Target, a DUF6922 domain-containing protein from Candidatus Roizmanbacteria: MPNSLPLGFQKYFWDTDLKIINPKKNAVYVVERLLEWGDAKTIHWLENAYGRTYLKKIIIKTRRLSPKSANFYAHFYLINPKRILCLQKGFPQKQRTIWNRWVN
Starting nanobody, numbered sequentially along the chain: QVKLEESGGGSVQAGGSLRLSCAASGHTSSNTLMGWFRQVPGKEREGVARIWRSSGSTWYADSVRDRFTISQDNAKNTVYLQMNSLKLEDTAIYYCTLLKLKRPNFGFEPPVWGQGTQVTVSS

Predicted complex (target, then binder):
Amino acid sequence: MPNSLPLGFQKYFWDTDLKIINPKKNAVYVVERLLEWGDAKTIHWLENAYGRTYLKKIIIKTRRLSPKSANFYAHFYLINPKRILCLQKGFPQKQRTIWNRWVN
Amino acid sequence: QVKLEESGGGSVQAGGSLRLSCAASGHTSSNTLMGWFRQVPGKEREGVARIWRSSGSTWYADSVRDRFTISQDNAKNTVYLQMNSLKLEDTAIYYCTLLKLKRPNFGFEPPVWGQGTQVTVSS
């Protein structure tokens, strides 16, 4: 487990100083942000830091992934989409992030 | 690499109008959203309005619909937010925001944010 985020990840955390983010203590926040906004290199970093089992848990339970991102990870990790909260029919639009309405 | 420069903020009485501008510099493409979020201290940023550069398609938050109008000048890489009938609750820091579609997964690259411009509406 790394003690800090790579310096190049600051762009993914526009609302917080990277130096105060603890990858262990703030794991859910870090994983959710990087899964939604990161790229392939970032996904590799997440797998090395947290492991695939933990990432799959977050993907299934999170309320903060867009449908496009959640679908991507369902295919990428072979997760049954019916298990993913953000992909379930009836998932309330007002529970989605501030980005959901702005980008749609 | 893309930078956003905002202008047009200030103070105005309720019922008044302001026009915000946001100029993008650096390399941009037609697969780009531009617009505004706003933030009251102690609260999360809230989307206000945005426009797709390619199609001109717009979106507005319910709280500003019919009072605010977003538009663009493609030649200047600039978007404008015309804010009419301003209310006390419109007081906030307004951040110009740019999202670019990323490859290959059709998500977005991380947002680019302007420095923020204060809008203050007084009674």

All structures and all effects on binding described here were computed by a predictive model; none was measured in a laboratory.

The first variant carried Phe108Met. Phe108, in the binder's CDR3, had packed against the target's Val103, near the end of a helix. Predicted binding was reduced, and the starting design remained the current lead. Met108 had no confidently placed pose, so its contacts could not be read; losing the aromatic ring may have mattered.

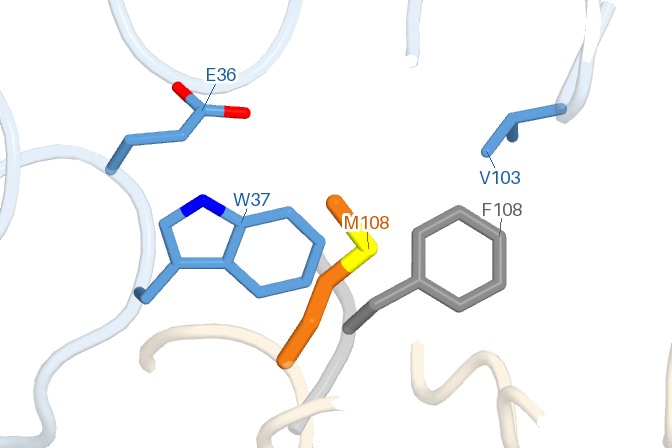
Phe108Met near the target's Glu36, Trp37 and Val103, with the old side chain in gray, the new one in orange and the target in blue. Each close-up shows one of several predicted models, with close polar atoms joined by dashes; the text goes by what most predictions agree on, which may be fewer bonds.

The next variant was Leu33Phe, in CDR1. Leu33 had packed on the target's Trp102 and Val103. The variant came out behind in the prediction, and the current lead stood. Phe33 was not placed with confidence either; a bulkier ring may simply have been too large for the space Leu33 had filled.

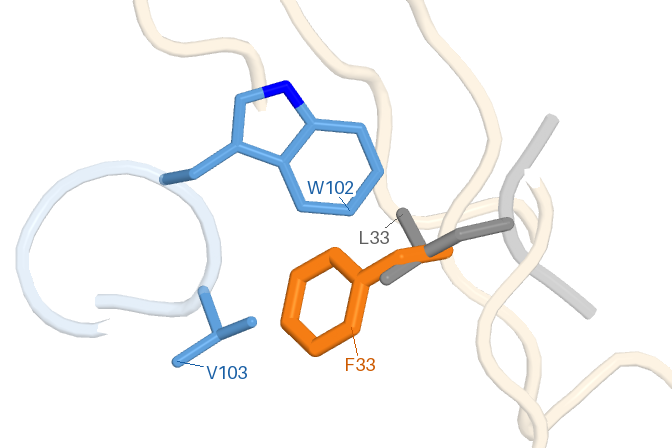
Leu33Phe beside the target's Trp102 and Val103.

Gly107Phe followed, in CDR3. Gly107 had no side chain to offer and made no steady contact with the target. The substitution was predicted to improve binding, and the variant became the current lead. Phe107 packed on the target's Lys68, Ser69 and Phe72, all on a helix, and the backbone of the neighboring Phe106 gained a hydrogen bond to Lys68. The binder's Lys102 lost its hydrogen bond to the backbone of the target's Gly38. The likely gain was new hydrophobic contact, especially with Phe72.

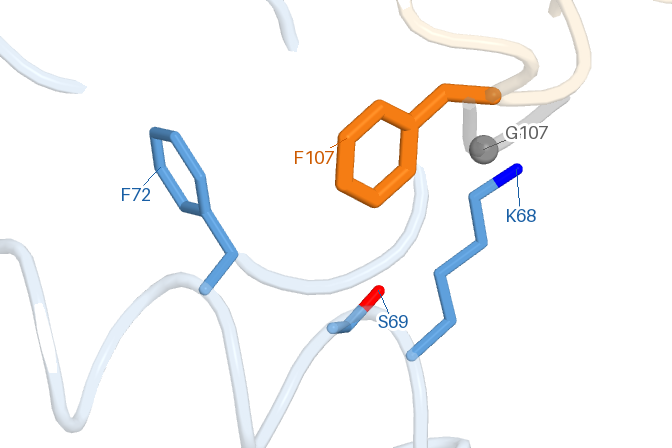
Gly107Phe against the target's Lys68, Ser69 and Phe72.

Position 108 was then revisited with Phe108Tyr, again where Phe108 packed on the target's Val103. This variant scored below the current lead, which was kept. Tyr108 still packed on Val103 and added a hydrogen bond to that residue's backbone, but the Phe106 backbone bond to Lys68 disappeared. The added hydroxyl probably did not repay that loss.

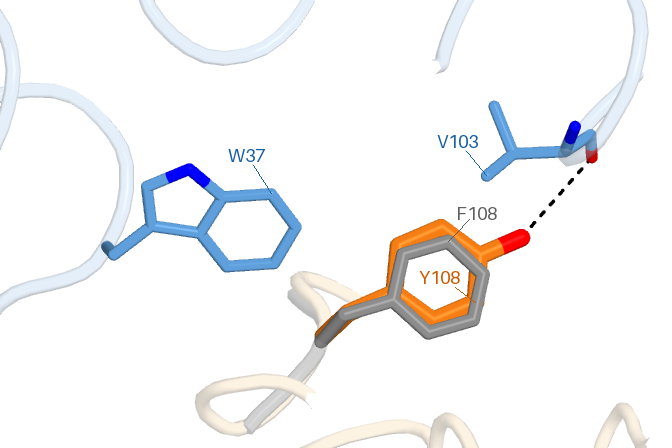
Phe108Tyr near the target's Trp37 and Val103.

Glu109Phe changed a CDR3 residue that had only a marginal contact with the target's Trp37. Predicted binding was essentially unchanged, and the current lead was retained. Phe109 touched Trp37 just as lightly, so swapping a charge for an aromatic ring probably mattered little at this edge of the interface.

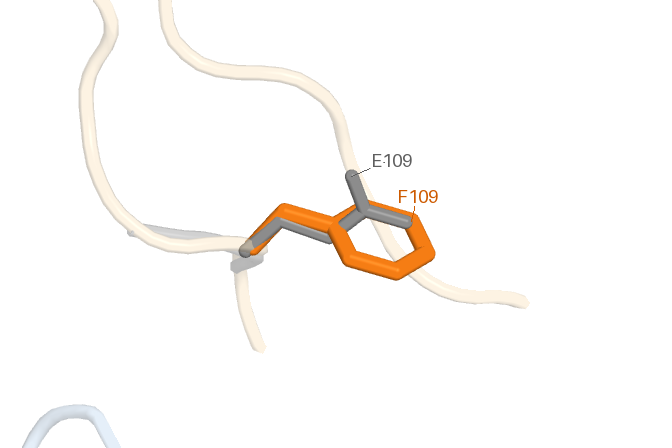
Glu109Phe, with no target residue close enough to be drawn.

The next variant joined two substitutions, Gly35Glu/Phe106Tyr. Gly35, in CDR1, lay at the margin of the target's Trp102, while the backbone of Phe106, in CDR3, held its hydrogen bond to Lys68. The predicted effect was strongly negative, and the current lead stayed. Neither new residue had a confident pose. A charged side chain beside Trp102 is one plausible problem, but the pair cannot be separated.

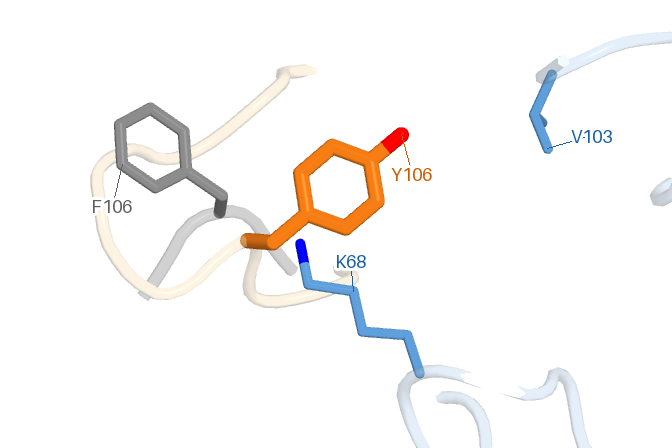
Phe106Tyr laid onto the earlier design's pose, near the target's Lys68 and Val103.

Phe107Tyr tested the residue that packed on the target's Lys68, Ser69 and Phe72. It was predicted to impair binding severely, and was not carried forward. Tyr107 kept Ser69 and Phe72 but lost Lys68, which Phe106 now packed against instead. The extra hydroxyl may have been poorly suited to a place where a purely hydrophobic ring had fitted.

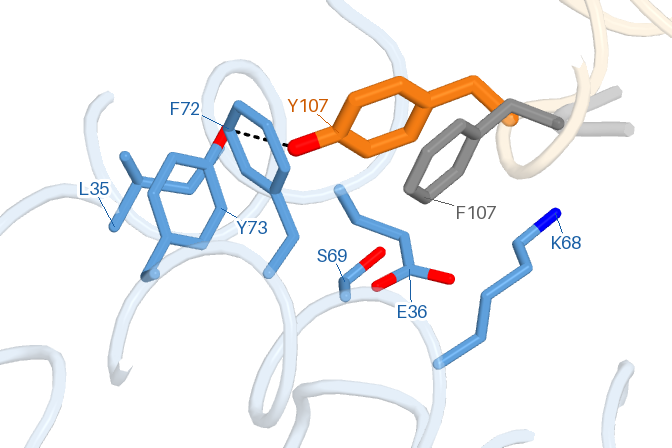
Phe107Tyr among the target's Leu35, Glu36, Lys68, Ser69, Phe72 and Tyr73.

Arg50Ile/Phe106Asp came next. Arg50, in CDR2, had packed on the target's Trp102 and hydrogen-bonded to the backbone of Trp102 and Asn104; Phe106 still offered its backbone bond to Lys68. The variant came out behind, and the current lead held. The whole pose changed: Ile50 packed on Trp99 and Trp102, while Asp106 had no steady contact. Ile50 cannot form the side-chain hydrogen bonds of Arg50, a probable cost, though the share of each substitution is unknown.

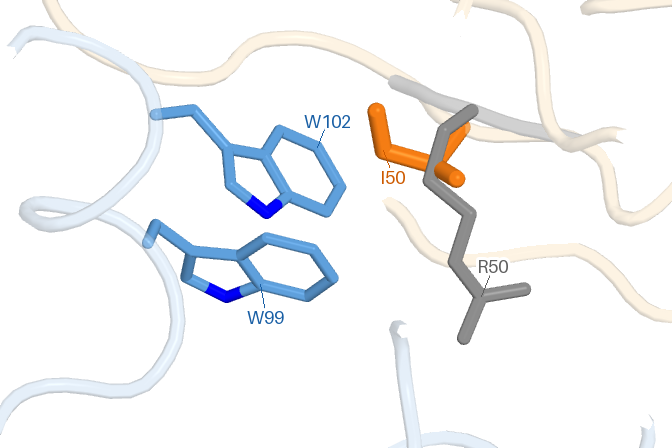
Arg50Ile near the target's Trp99 and Trp102, with the earlier binder laid onto the new pose.

Trp52Arg/Glu109Phe paired a CDR2 substitution with the CDR3 one tried earlier. Trp52 had grazed the target's Val103, and Glu109 had grazed Trp37. The variant scored above its predecessor and became the current lead. Arg52 hydrogen-bonded to the backbone of Val103 and Asn104, while Phe109 remained marginal. Since Glu109Phe alone had been near neutral, Arg52 is the likelier source of the gain, though a joint effect cannot be excluded.

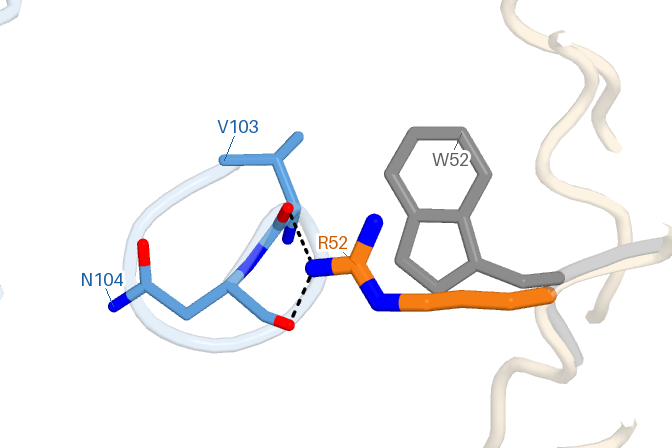
Trp52Arg near the target's Val103 and Asn104.

Phe106Asn then altered the CDR3 residue whose backbone was bonded to the target's Lys68. Predicted binding was improved, and this variant became the current lead. Asn106 kept the same backbone hydrogen bond and showed no other steady contact, so the contacts do not explain the gain. A polar side chain may be better suited than an aromatic one to a position where the side chain itself does not pack on the target.

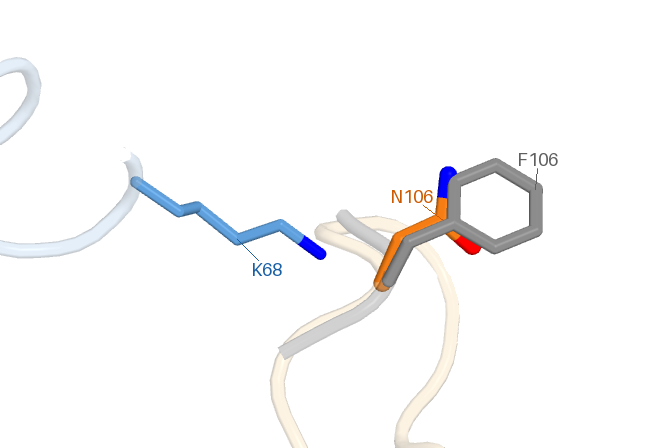
Phe106Asn beside the target's Lys68.

At position 107, Phe107Trp enlarged the ring that packed on Lys68, Ser69 and Phe72 of the target. The predicted effect was negative, and large; the current lead was kept. Trp107 packed only on Phe72. The larger side chain probably did not fit where Phe107 had.

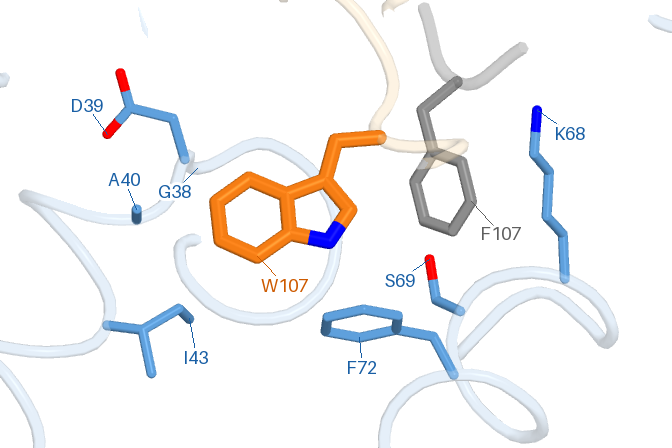
Phe107Trp among the target's Gly38, Asp39, Ala40, Ile43, Lys68, Ser69 and Phe72.

Leu33Gln returned to CDR1, where Leu33 packed on the target's Trp102 and Val103. It came out far behind in the prediction, leaving the current lead in place. Gln33 retained Trp102 but not Val103, which the binder's Leu99 now packed against. A polar side chain was likely a poor replacement in this hydrophobic setting.

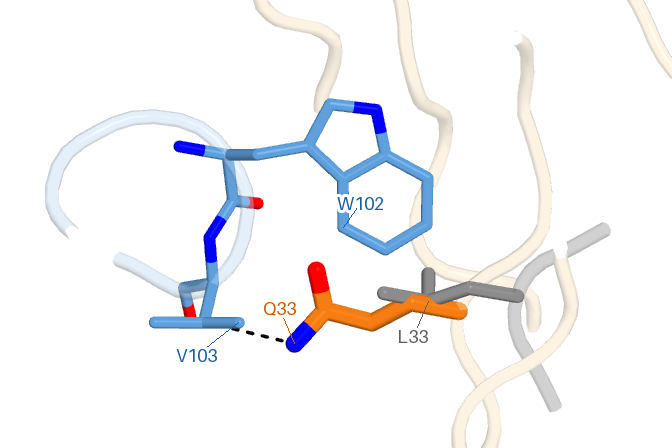
Leu33Gln beside the target's Trp102 and Val103.

Pro110Leu affected the CDR3 residue that packed on the target's Lys11 and Tyr12. Predicted binding was greatly reduced, and the current lead did not change. Leu110 kept both contacts and added Trp37, but its neighbors moved: Phe107 left Lys68 for Asp39 and Ile43, Phe108 packed on Glu36, Leu99 lost Trp102, and Glu44 lost Ile98. Replacing a rigid proline with a flexible leucine may have disturbed the loop.

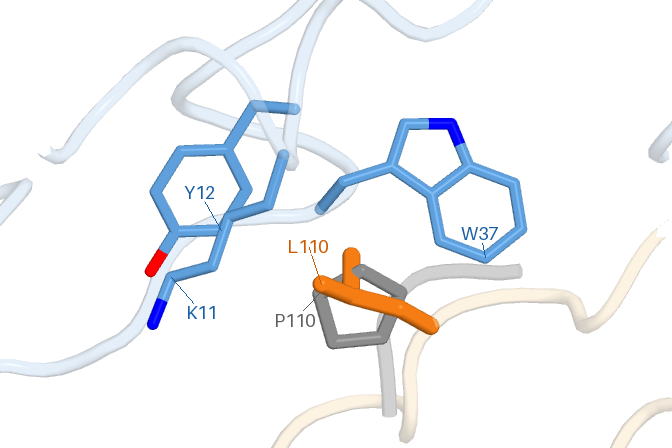
Pro110Leu near the target's Lys11, Tyr12 and Trp37.

The next substitution was Arg52His. In the current lead, Arg52 made only light contact with the target's Val103 and Asn104. The variant was predicted to impair binding by a wide margin, and was set aside. His52 had no steady contact, and losses appeared elsewhere: the Asn106 backbone bond to Lys68, Phe107 on Ser69, and Phe108 on Val103. The shorter side chain probably reached the target less well, but that alone hardly accounts for so large a drop.

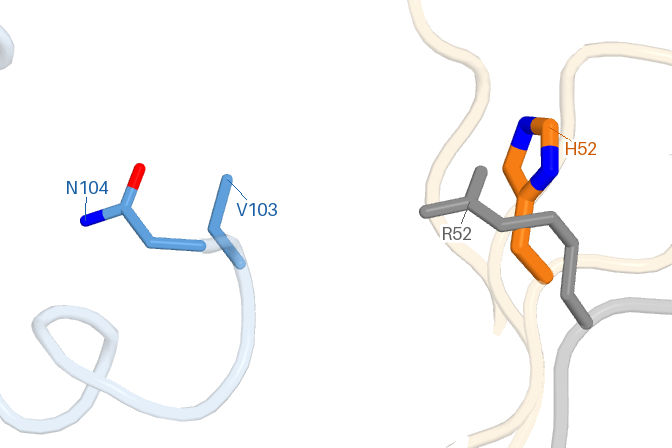
Arg52His near the target's Val103 and Asn104.

Arg52Pro/Phe109Leu changed the same CDR2 residue together with Phe109, which lay lightly against the target's Trp37. This variant scored far below the current lead, which remained. Pro52 made no steady contact, Leu109 was as marginal as Phe109, and Phe107 no longer packed on Ser69, although Leu99 gained Val103. Loss of the long, charged arginine is a plausible cause, but the two substitutions were not separated.

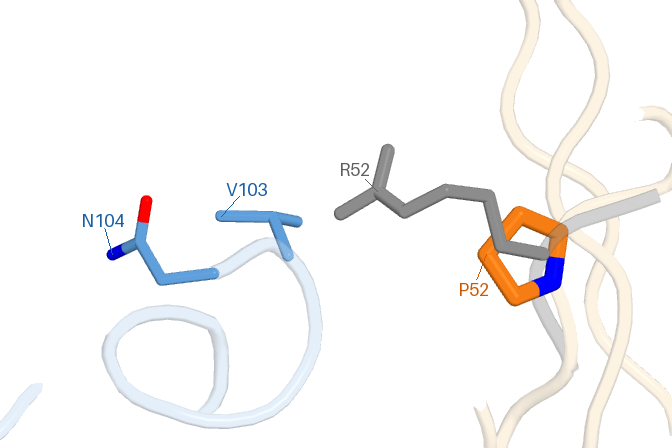
Arg52Pro near the target's Val103 and Asn104.

With Leu33Val, the CDR1 side chain packed on Trp102 and Val103 was shortened but stayed hydrophobic. Predicted binding was much reduced, so the current lead persisted. Val33 kept Trp102 and lost Val103, and the salt bridge between the binder's Glu44 and the target's Arg64 was also gone. The smaller side chain probably filled the space less completely.

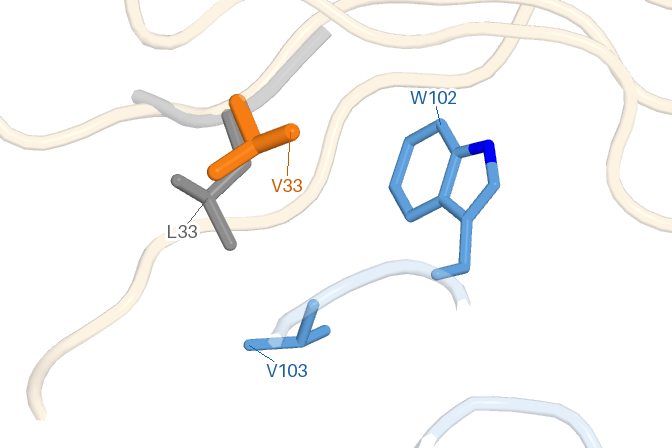
Leu33Val beside the target's Trp102 and Val103.

Arg52Trp/Phe107Gly reversed two earlier substitutions at once. Arg52 lay lightly against Val103 and Asn104, and Phe107 packed on Lys68, Ser69 and Phe72. The pair was predicted to impair binding heavily, and the current lead was kept. Trp52 only grazed Val103, Gly107 only grazed Lys68, and the Asn106 backbone bond to Lys68 and the Pro110 contact with Lys11 were lost. The missing aromatic ring at 107 probably contributed, but the variant does not apportion the damage.

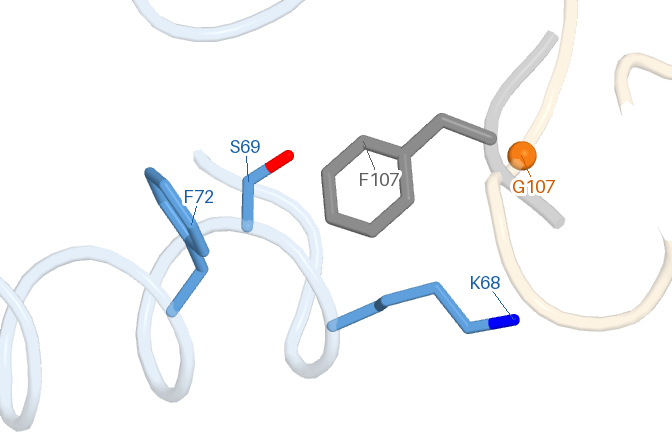
Phe107Gly near the target's Lys68, Ser69 and Phe72.

Thr97Gly/Leu99Ile altered two CDR3 residues facing the target's tryptophans: Thr97 packed on Trp99 and Trp102, and Leu99 on Trp37, Trp99 and Trp102. The variant fell far behind in the prediction, and the current lead stood. Neither new residue was confidently placed. Glycine removes a side chain and isoleucine changes the shape of one, so either could have weakened the packing.

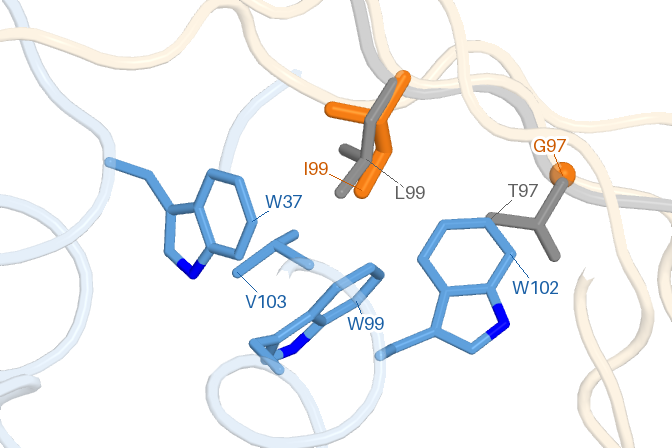
Thr97Gly and Leu99Ile near the target's Trp37, Trp99, Trp102 and Val103.

The best design overall was therefore the variant from Phe106Asn, which also carried Gly107Phe, Trp52Arg and Glu109Phe. It was predicted to bind far better than the starting nanobody.

Final design: QVKLEESGGGSVQAGGSLRLSCAASGHTSSNTLMGWFRQVPGKEREGVARIRRSSGSTWYADSVRDRFTISQDNAKNTVYLQMNSLKLEDTAIYYCTLLKLKRPNNFFFPPVWGQGTQVTVSS

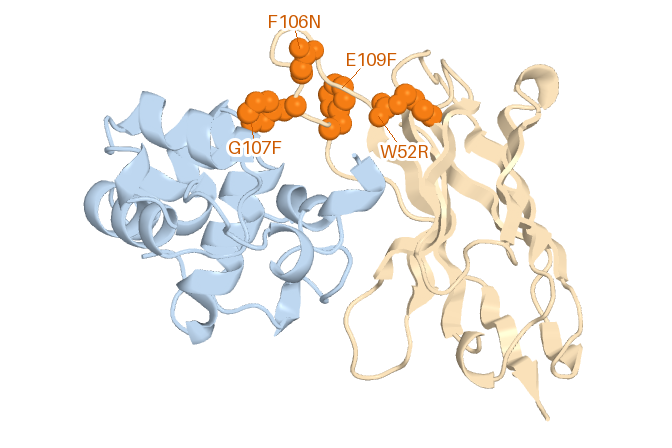
The whole final complex, with the target in pale blue, the binder in pale orange and the side chains that differ from the start as orange spheres.

This target presents a surface rich in tryptophan, edged by lysine and arginine, and the predictions favor a binder that packs closely on it. At 107 they favor phenylalanine: glycine left the helix around Phe72 uncovered, while tyrosine and tryptophan fared far worse. At 33 they favor leucine over larger, smaller or polar replacements, and at 108 phenylalanine over methionine or tyrosine. Proline suits 110 better than leucine, even though leucine gained a contact. Arginine is favored at 52; histidine alone was costly, while proline and tryptophan were tested there only alongside other substitutions. Asparagine is preferred to phenylalanine at 106, for reasons the contacts leave open, and 109 tolerated glutamate or phenylalanine about equally. Keeping Arg50, Thr97 and Leu99 is prudent, though their substitutions were never tested singly. The framework contacts, including the modelled Glu44 salt bridge to Arg64 and Trp113 packing on Trp14 and Trp99, were not tested directly. What to avoid is judging a substitution by its own new contacts alone: several variants kept or gained some locally and still lost predicted binding as contacts elsewhere gave way.